The target is an ArnR1-like winged helix-turn-helix domain-containing protein from Nitrososphaerota.

Target sequence: MFEPSGAIERSVMGWGNRGWVEIIEFILETCIQGALKTHIMYKCNLNSKQITQYVDFLIGCKLLDGKPESRRSKRHIYKTTELGKRYISAYKQLYDIFN

Starting nanobody, numbered sequentially: QVQLVESGGGVVQPGRSLRLSCAASGFTIIFNLMGWYRQAPGKQRELVASIIVLVGVPYYADSVKGRFTISRDNSKNTMYLQMNSLKPEDTAVYYCAKITDPLSLNTADVWGQGTQVTVSS

Predicted complex (target, then binder):
């Protein structure tokens, strides 16, 4: 863990104490290159139930897309959509203004 | 001193349109999931529409899809509900709300006072 600068530490630290807006941003960032559910759970420090609910919400909002890892796998790869990337960008711009 | 104030309710004939406004003060709507709920007499309050304000992404209950449009104007810190093709079953008190998180869509931590919408001939 690098020694935090104010902006980076604030955006990473306190995920459990931040609102859903920050949680969604972190999930979308984690999934830019594609991620499995277990990777999202680990990175975001969320339990399986919470991640399933967030992922379902994000897919329904078209911020995230999910597809089978392969035709034979029950696991899904979740990848941030172009709209999801716009969420990330908008969040970071506004976060800097208000923090 | 956080407050939501609805306006635009009224009595209209079936098939007509109405536009509700929700002005927020004491917080900015930009970082929030905002929603419109309604409650008809003797029924439970139900979510009608919500919006991820940051990116303007909406959600609609099946009963209003294609007829209602949720929107916002961030410069006015205001959310809107355009209600087209109104039906008698849309009659209810409409509330705007700041939704606590997307996992708890029937809960909110700030509610407006409500505005009555009555659709009748």
């Amino acid at each position: 863990m690098f020694e935090p600068s104010g902006a980076i530490e604030r955006s990473v630290m306190g995920w459990g104490n931040r609102g859903w807006v920050e949680i969604i941003e972190f999930i979308l960032e984690t999934c830019i290159q594609g991620a499995l559910k277990t990777h999202i759970m680990y990175k975001c420090n969320l339990n399986s139930k919470q991640i399933t609910q967030y992922v379902d919400f994000l897919i329904g909002c078209k911020l995230l897309d999910g597809k089978p890892e392969s035709r034979r796998s029950k696991r899904h790869i979740y990848k941030t959509t172009e709209l999801g990337k716009r969420y990330i960008s908008a969040y970071k711009q506004l976060y800097d203004i208000f923090n | 001193q956080v407050q939501l104030v609805e306006s635009g309710g009224g009595v209209v004939q079936p098939g007509r349109s109405l536009r509700l406004s929700c002005a927020a003060s004491g917080f900015t709507i930009i970082f929030n999931l905002m929603g419109w709920y309604r409650q008809a007499p003797g029924k439970q309050r139900e979510l009608v529409a919500s919006i991820i304000v940051l990116v303007g992404v909406p959600y609609y209950a099946d009963s209003v899809k294609g007829r209602f449009t949720i929107s916002r104007d961030n410069s006015k810190n205001t959310m809107y509900l355009q209600m087209n093709s109104l039906k008698p079953e849309d009659t209810a008190v409409y509330y705007c709300a700041k939704i606590t998180d997307p996992l708890s869509l029937n809960t909110a931590d700030v509610w407006g006072q409500g505005t009555q919408v009555t659709v009748s001939s």

All structures and binding effects here are computed predictions, and none has been measured.

Round 1 makes the mutation L103Y in the nanobody's CDR3, where leucine rests against the target's Q53 and Y54. The result is a predicted loss. The variant cannot be placed reliably on the target, but tyrosine may be too bulky for this spot. The starting nanobody remains the working design.

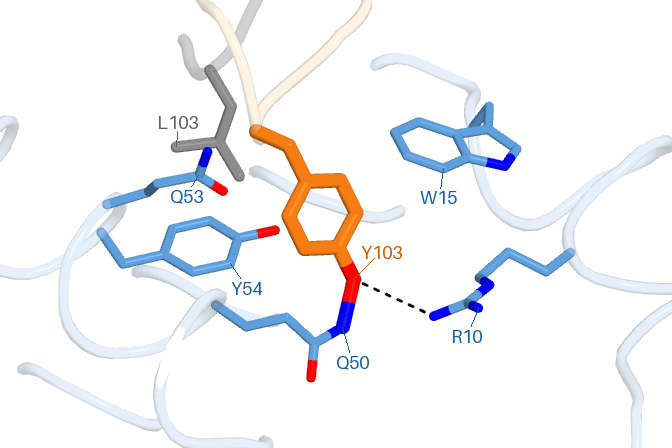
L103Y, with the old side chain gray, the new one orange and target residues, including Q50, Q53 and Y54, blue. Each close-up shows one of several predicted models, with close polar atoms joined by dashes; the description keeps to bonds found in a majority of the models.

Round 2 tries I30N/I52D. I30 in CDR1 touches target L94, while I52 in CDR2 meets target F57, C61 and Y87. The pair is predicted to bind much more weakly, and no dependable structure emerges. Burying a charge among aromatic rings is a plausible cost, though either mutation could contribute.

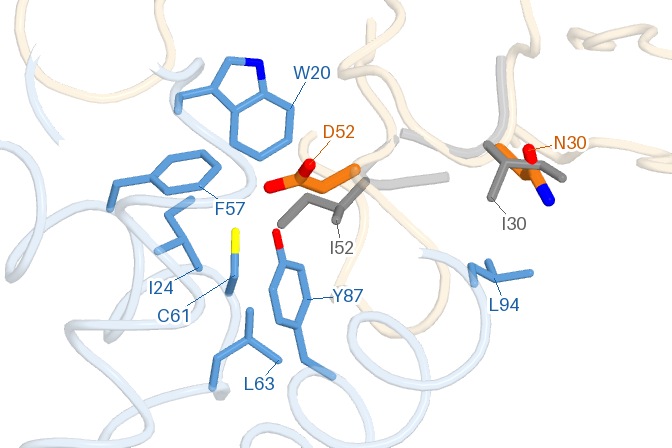
I30N/I52D laid onto the working design's pose, near target F57, C61, Y87 and L94.

L54G/V57I changes two CDR2 residues: L54 lies against target Y87, A90, Y91 and L94, and V57 against target C61 and L83. Predicted binding weakens, and the new contacts are uncertain. Glycine probably leaves a hydrophobic patch uncovered, but its effect cannot be separated from the isoleucine's.

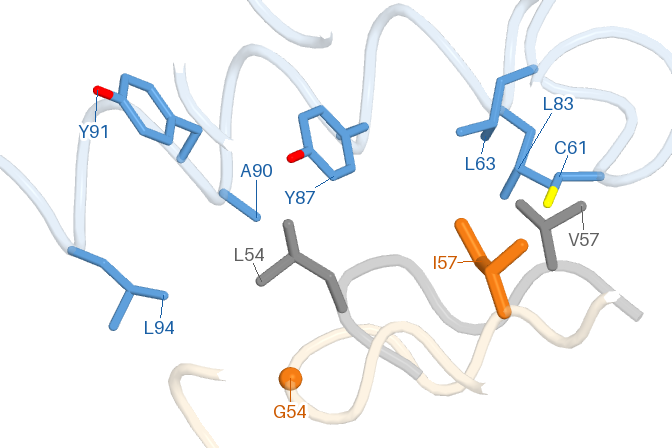
L54G/V57I beside target C61, L83, Y87, A90, Y91 and L94.

Next comes L33M/V55L, replacing the residues that touch target W20 and Y87, respectively. This gives a predicted loss. There is no trustworthy pose to inspect, but both mutations stay hydrophobic, so shape may be the issue.

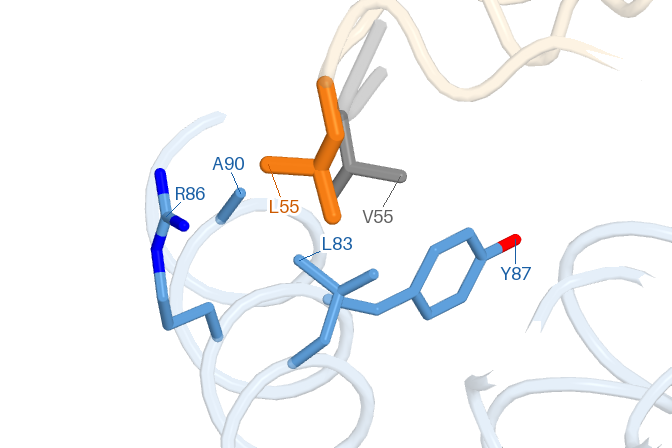
V55L with target L83, R86, Y87 and A90.

Round 5 tests Y59Q, at a CDR2 tyrosine with no consistent target contact. The variant is predicted to bind more tightly and becomes the working design. Q59 now touches target C61, perhaps because a slim, flexible side chain can settle where the ring cannot.

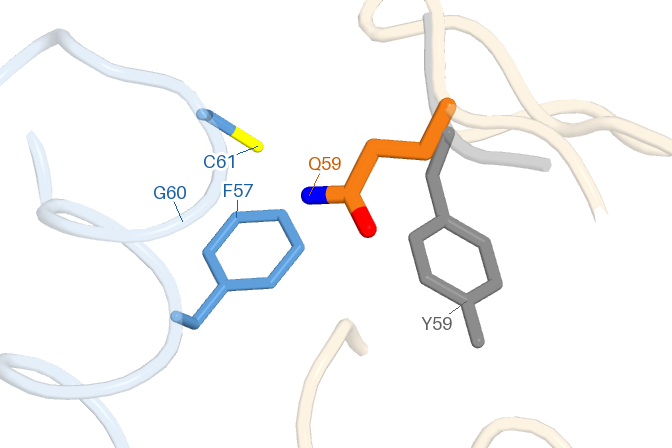
Y59Q near target F57, G60 and C61.

I52F/L54G alters the isoleucine facing target F57, C61 and Y87 and the leucine along the target's Y87 to L94 stretch. A large predicted loss follows. F52 reaches target W20, I24, F57, L63 and Y87, while G54 makes no lasting contact. The nanobody shifts, gaining a backbone hydrogen bond from its T100 to target W20 but parting V57 from target L83 and Q59 from target C61. Adding bulk in one place while removing it nearby seems to reseat the loop unfavorably.

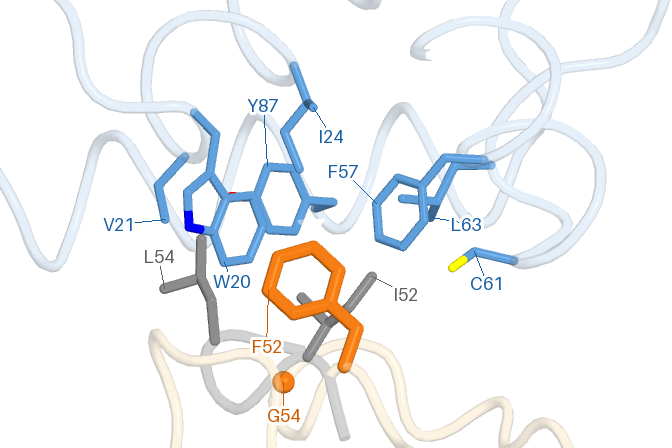
I52F/L54G among target W20, I24, F57, L63 and Y87.

In round 7, I30K puts lysine in place of the isoleucine touching target L94. It is predicted to bind more weakly. K30 finds no stable partner, the nanobody's F31 leaves target F98, and its L54 leaves target Y87 and Y91. A charge beside this hydrophobic surface may unsettle the neighboring packing.

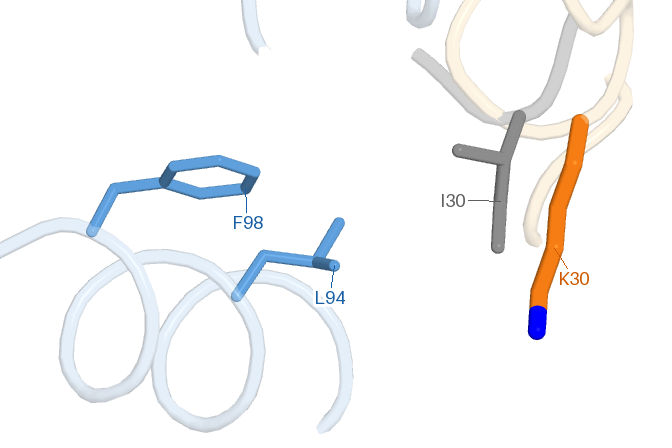
I30K beside target L94 and F98.

D101K reverses the charge of a CDR3 residue that only grazes target W20. The outcome is a predicted loss. Lysine brushes W20 just as lightly, while the nanobody's L103 trades target Y54 for F57, suggesting that the aspartate helps position the loop.

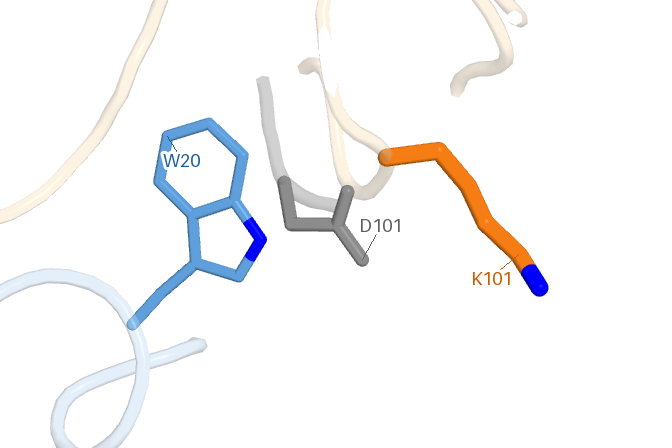
D101K next to target W20.

Round 9 makes L54W, at the leucine covering target Y87, A90, Y91 and L94. This brings a predicted gain, and W54 joins Q59 in the working design. Tryptophan keeps those partners and adds target V21, so its broad ring probably fills the space between the helices better. Elsewhere, the nanobody's V57 picks up target L63, and its L103 gains target Q50 and a backbone hydrogen bond to Q53. Some contacts lapse, including those of nanobody I52 with target C61 and Y87.

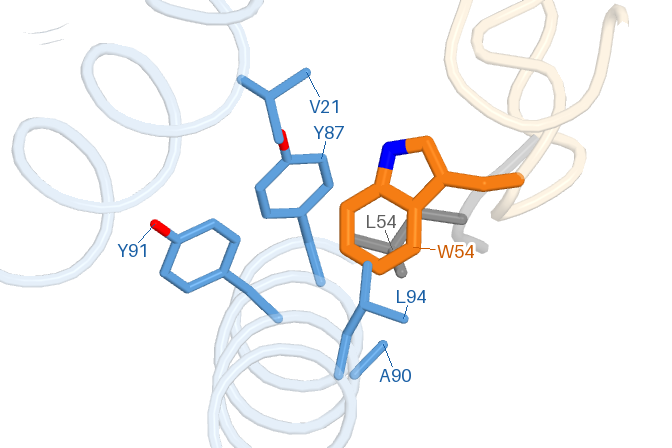
L54W with target V21, Y87, A90, Y91 and L94.

L103W replaces the leucine now lying against target Q50, Q53 and Y54. Predicted binding falls sharply, leaving no reliable pose. Together with L103Y, this suggests that the site has little room for an aromatic ring.

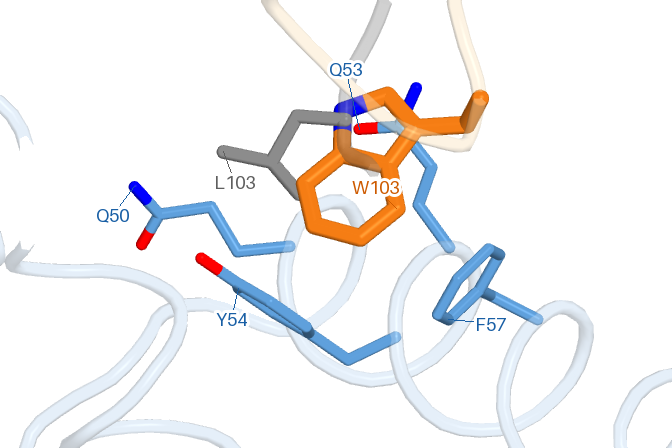
L103W laid onto the working design's pose, near target Q50, Q53, Y54 and F57.

Round 11 tries F31W/P102L. At this stage F31 touches target M13, W15 and L94, and P102 sits among target W20, Y54 and F57. The combination is predicted to bind far more weakly. Its structure is uncertain: losing proline's rigidity could loosen CDR3, and tryptophan could crowd CDR1.

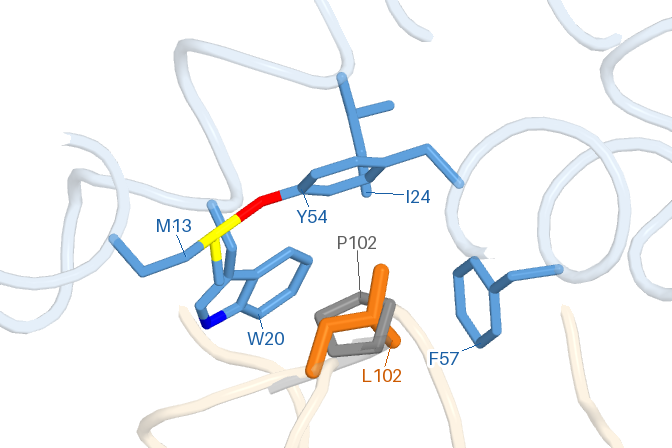
P102L among target W20, Y54 and F57.

F31D/W54Q changes that same phenylalanine along with the tryptophan spanning target V21 and the Y87 to L94 patch. The predicted loss is large, and the complex cannot be modelled with confidence. Glutamine would cover the hydrophobic patch poorly, although this round does not isolate it.

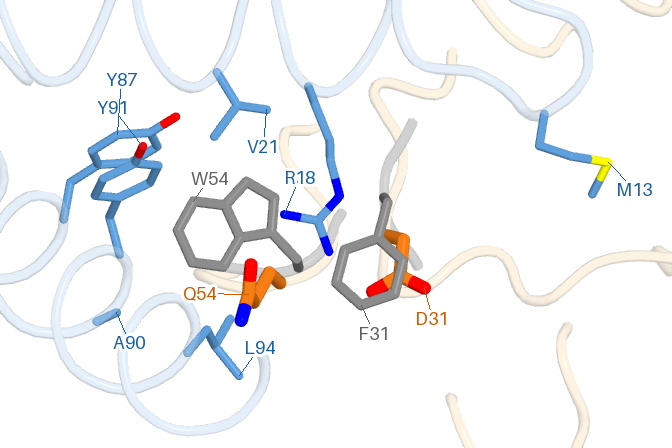
F31D/W54Q near target M13, R18, V21, Y87, Y91 and L94.

In round 13, D101Y replaces an aspartate that now rests on target W20. The variant is predicted to bind much more weakly, with no clear placement. Since lysine also loses here, the loop may depend on aspartate's small size or negative charge.

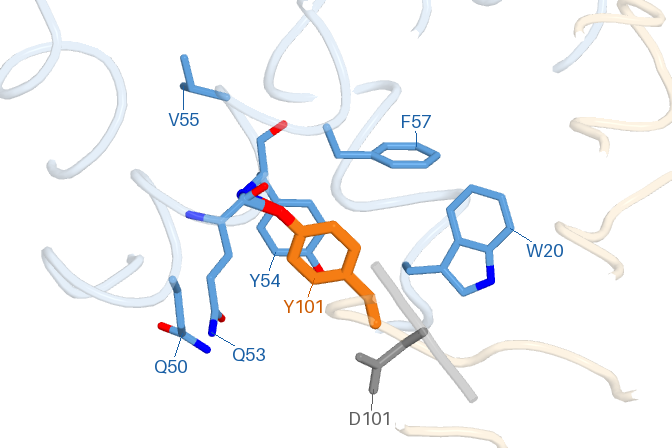
D101Y with target W20, Q53, Y54 and F57.

P58W swaps a CDR2 proline that skims target G60 and C61. It produces a large predicted loss. Tryptophan skims the same residues, so the contacts do not explain the result. Proline may be supporting the backbone's shape.

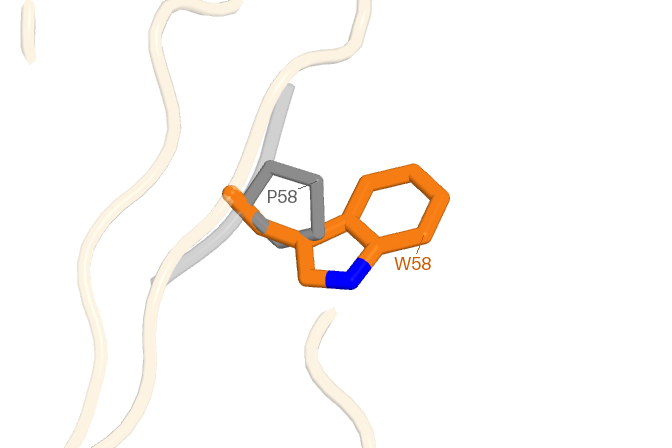
P58W, with no target residue close enough to be drawn.

Round 15 tests W54I, at the ring touching target V21, Y87, A90, Y91 and L94. Binding is predicted to be far weaker. Isoleucine keeps all those partners except V21. Nearby contacts reshuffle: the nanobody's I52 trades target W20 for C61, for example, and its L33 loses target F57. As with leucine, a hydrophobic side chain without tryptophan's reach appears to fill the site less well.

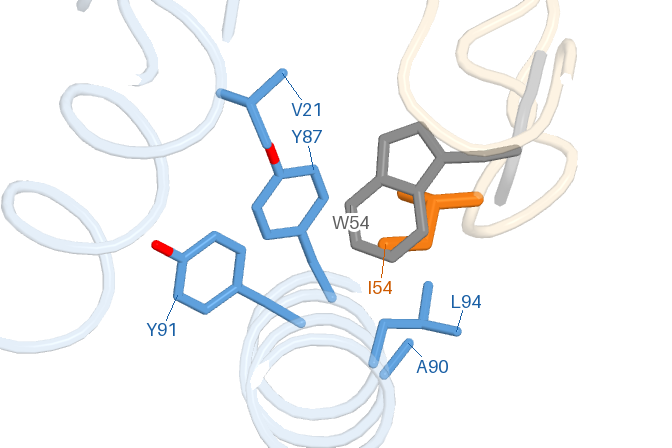
W54I beside target V21, Y87, A90, Y91 and L94.

F31D/T100K changes the phenylalanine on target M13, W15 and L94 and a CDR3 threonine at the fringe of target W20. The pair gives a predicted gain, and both mutations enter the working design. D31 retains only target W15, and K100 stays at the fringe, so packing offers no clear reason. Aspartate might suit the positive charge of nearby target R18, but neither mutation can be credited alone. The result also hints that W54Q was the costlier part of round 12.

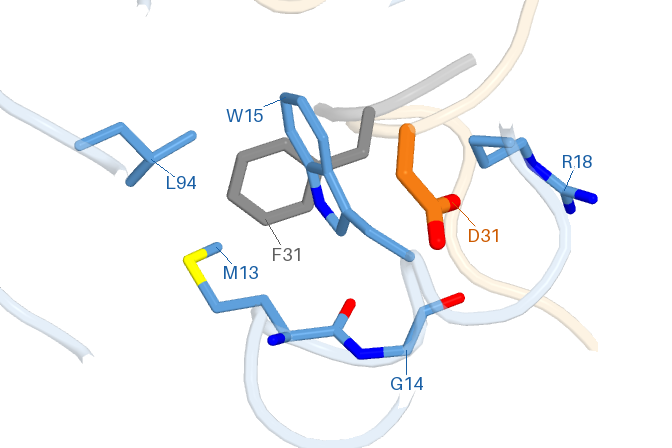
F31D near target M13, W15, R18 and L94.

Round 17 makes L33N in CDR1, where leucine leans on target W20 and F57. This variant is predicted to bind much more weakly and is set aside. No dependable pose is available, but polar asparagine is probably a poor substitute against those aromatic rings.

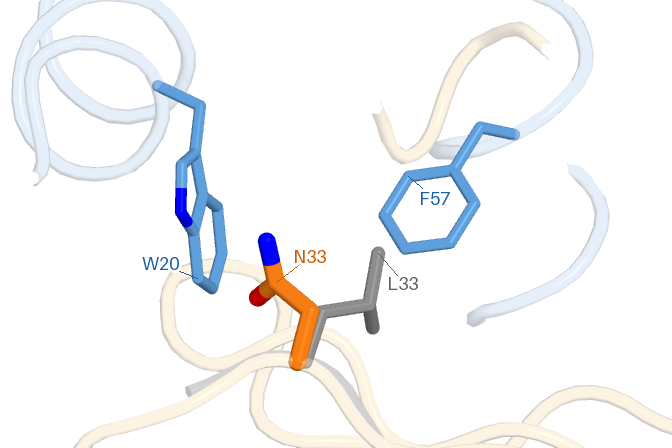
L33N laid onto the working design's pose, beside target W20 and F57.

The best design overall carries F31D/L54W/Y59Q/T100K. It has a confidently modelled interface and is predicted to bind far more tightly than the start.

Final sequence: QVQLVESGGGVVQPGRSLRLSCAASGFTIIDNLMGWYRQAPGKQRELVASIIVWVGVPQYADSVKGRFTISRDNSKNTMYLQMNSLKPEDTAVYYCAKIKDPLSLNTADVWGQGTQVTVSS

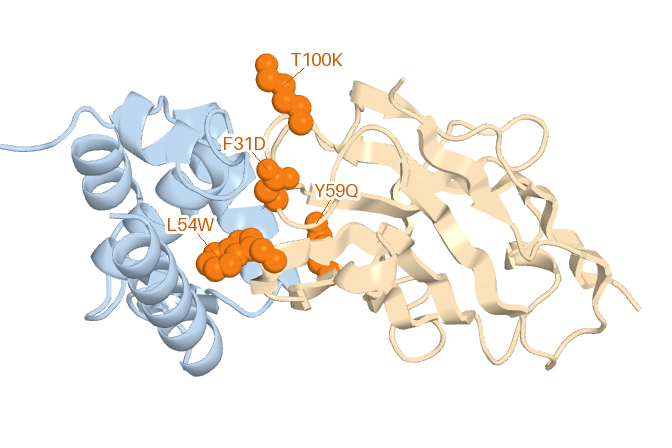
The final complex, with the target pale blue, the nanobody pale orange and side chains that differ from the start as orange spheres.

The predictions favor a binder that covers this target's aromatic, largely helical surface with hydrophobic side chains of well-matched size. The clearest preference is tryptophan at nanobody position 54, bridging target V21 and the Y87 to L94 patch. Around target W20 and F57, the favored design keeps L33, I52 and P102, although the latter two were changed only in pairs. Its V55 and V57 extend the coverage to target Y87, C61, L63 and L83, and leucine suits position 103, against target Q50, Q53 and Y54.

Polar residues fit at the margins: glutamine at nanobody position 59, aspartate at 101, and D31 together with K100. The predictions argue against shrinking W54, putting aromatic rings at positions 58, 101 or 103, and introducing lysine at 30 or 101 or asparagine at 33.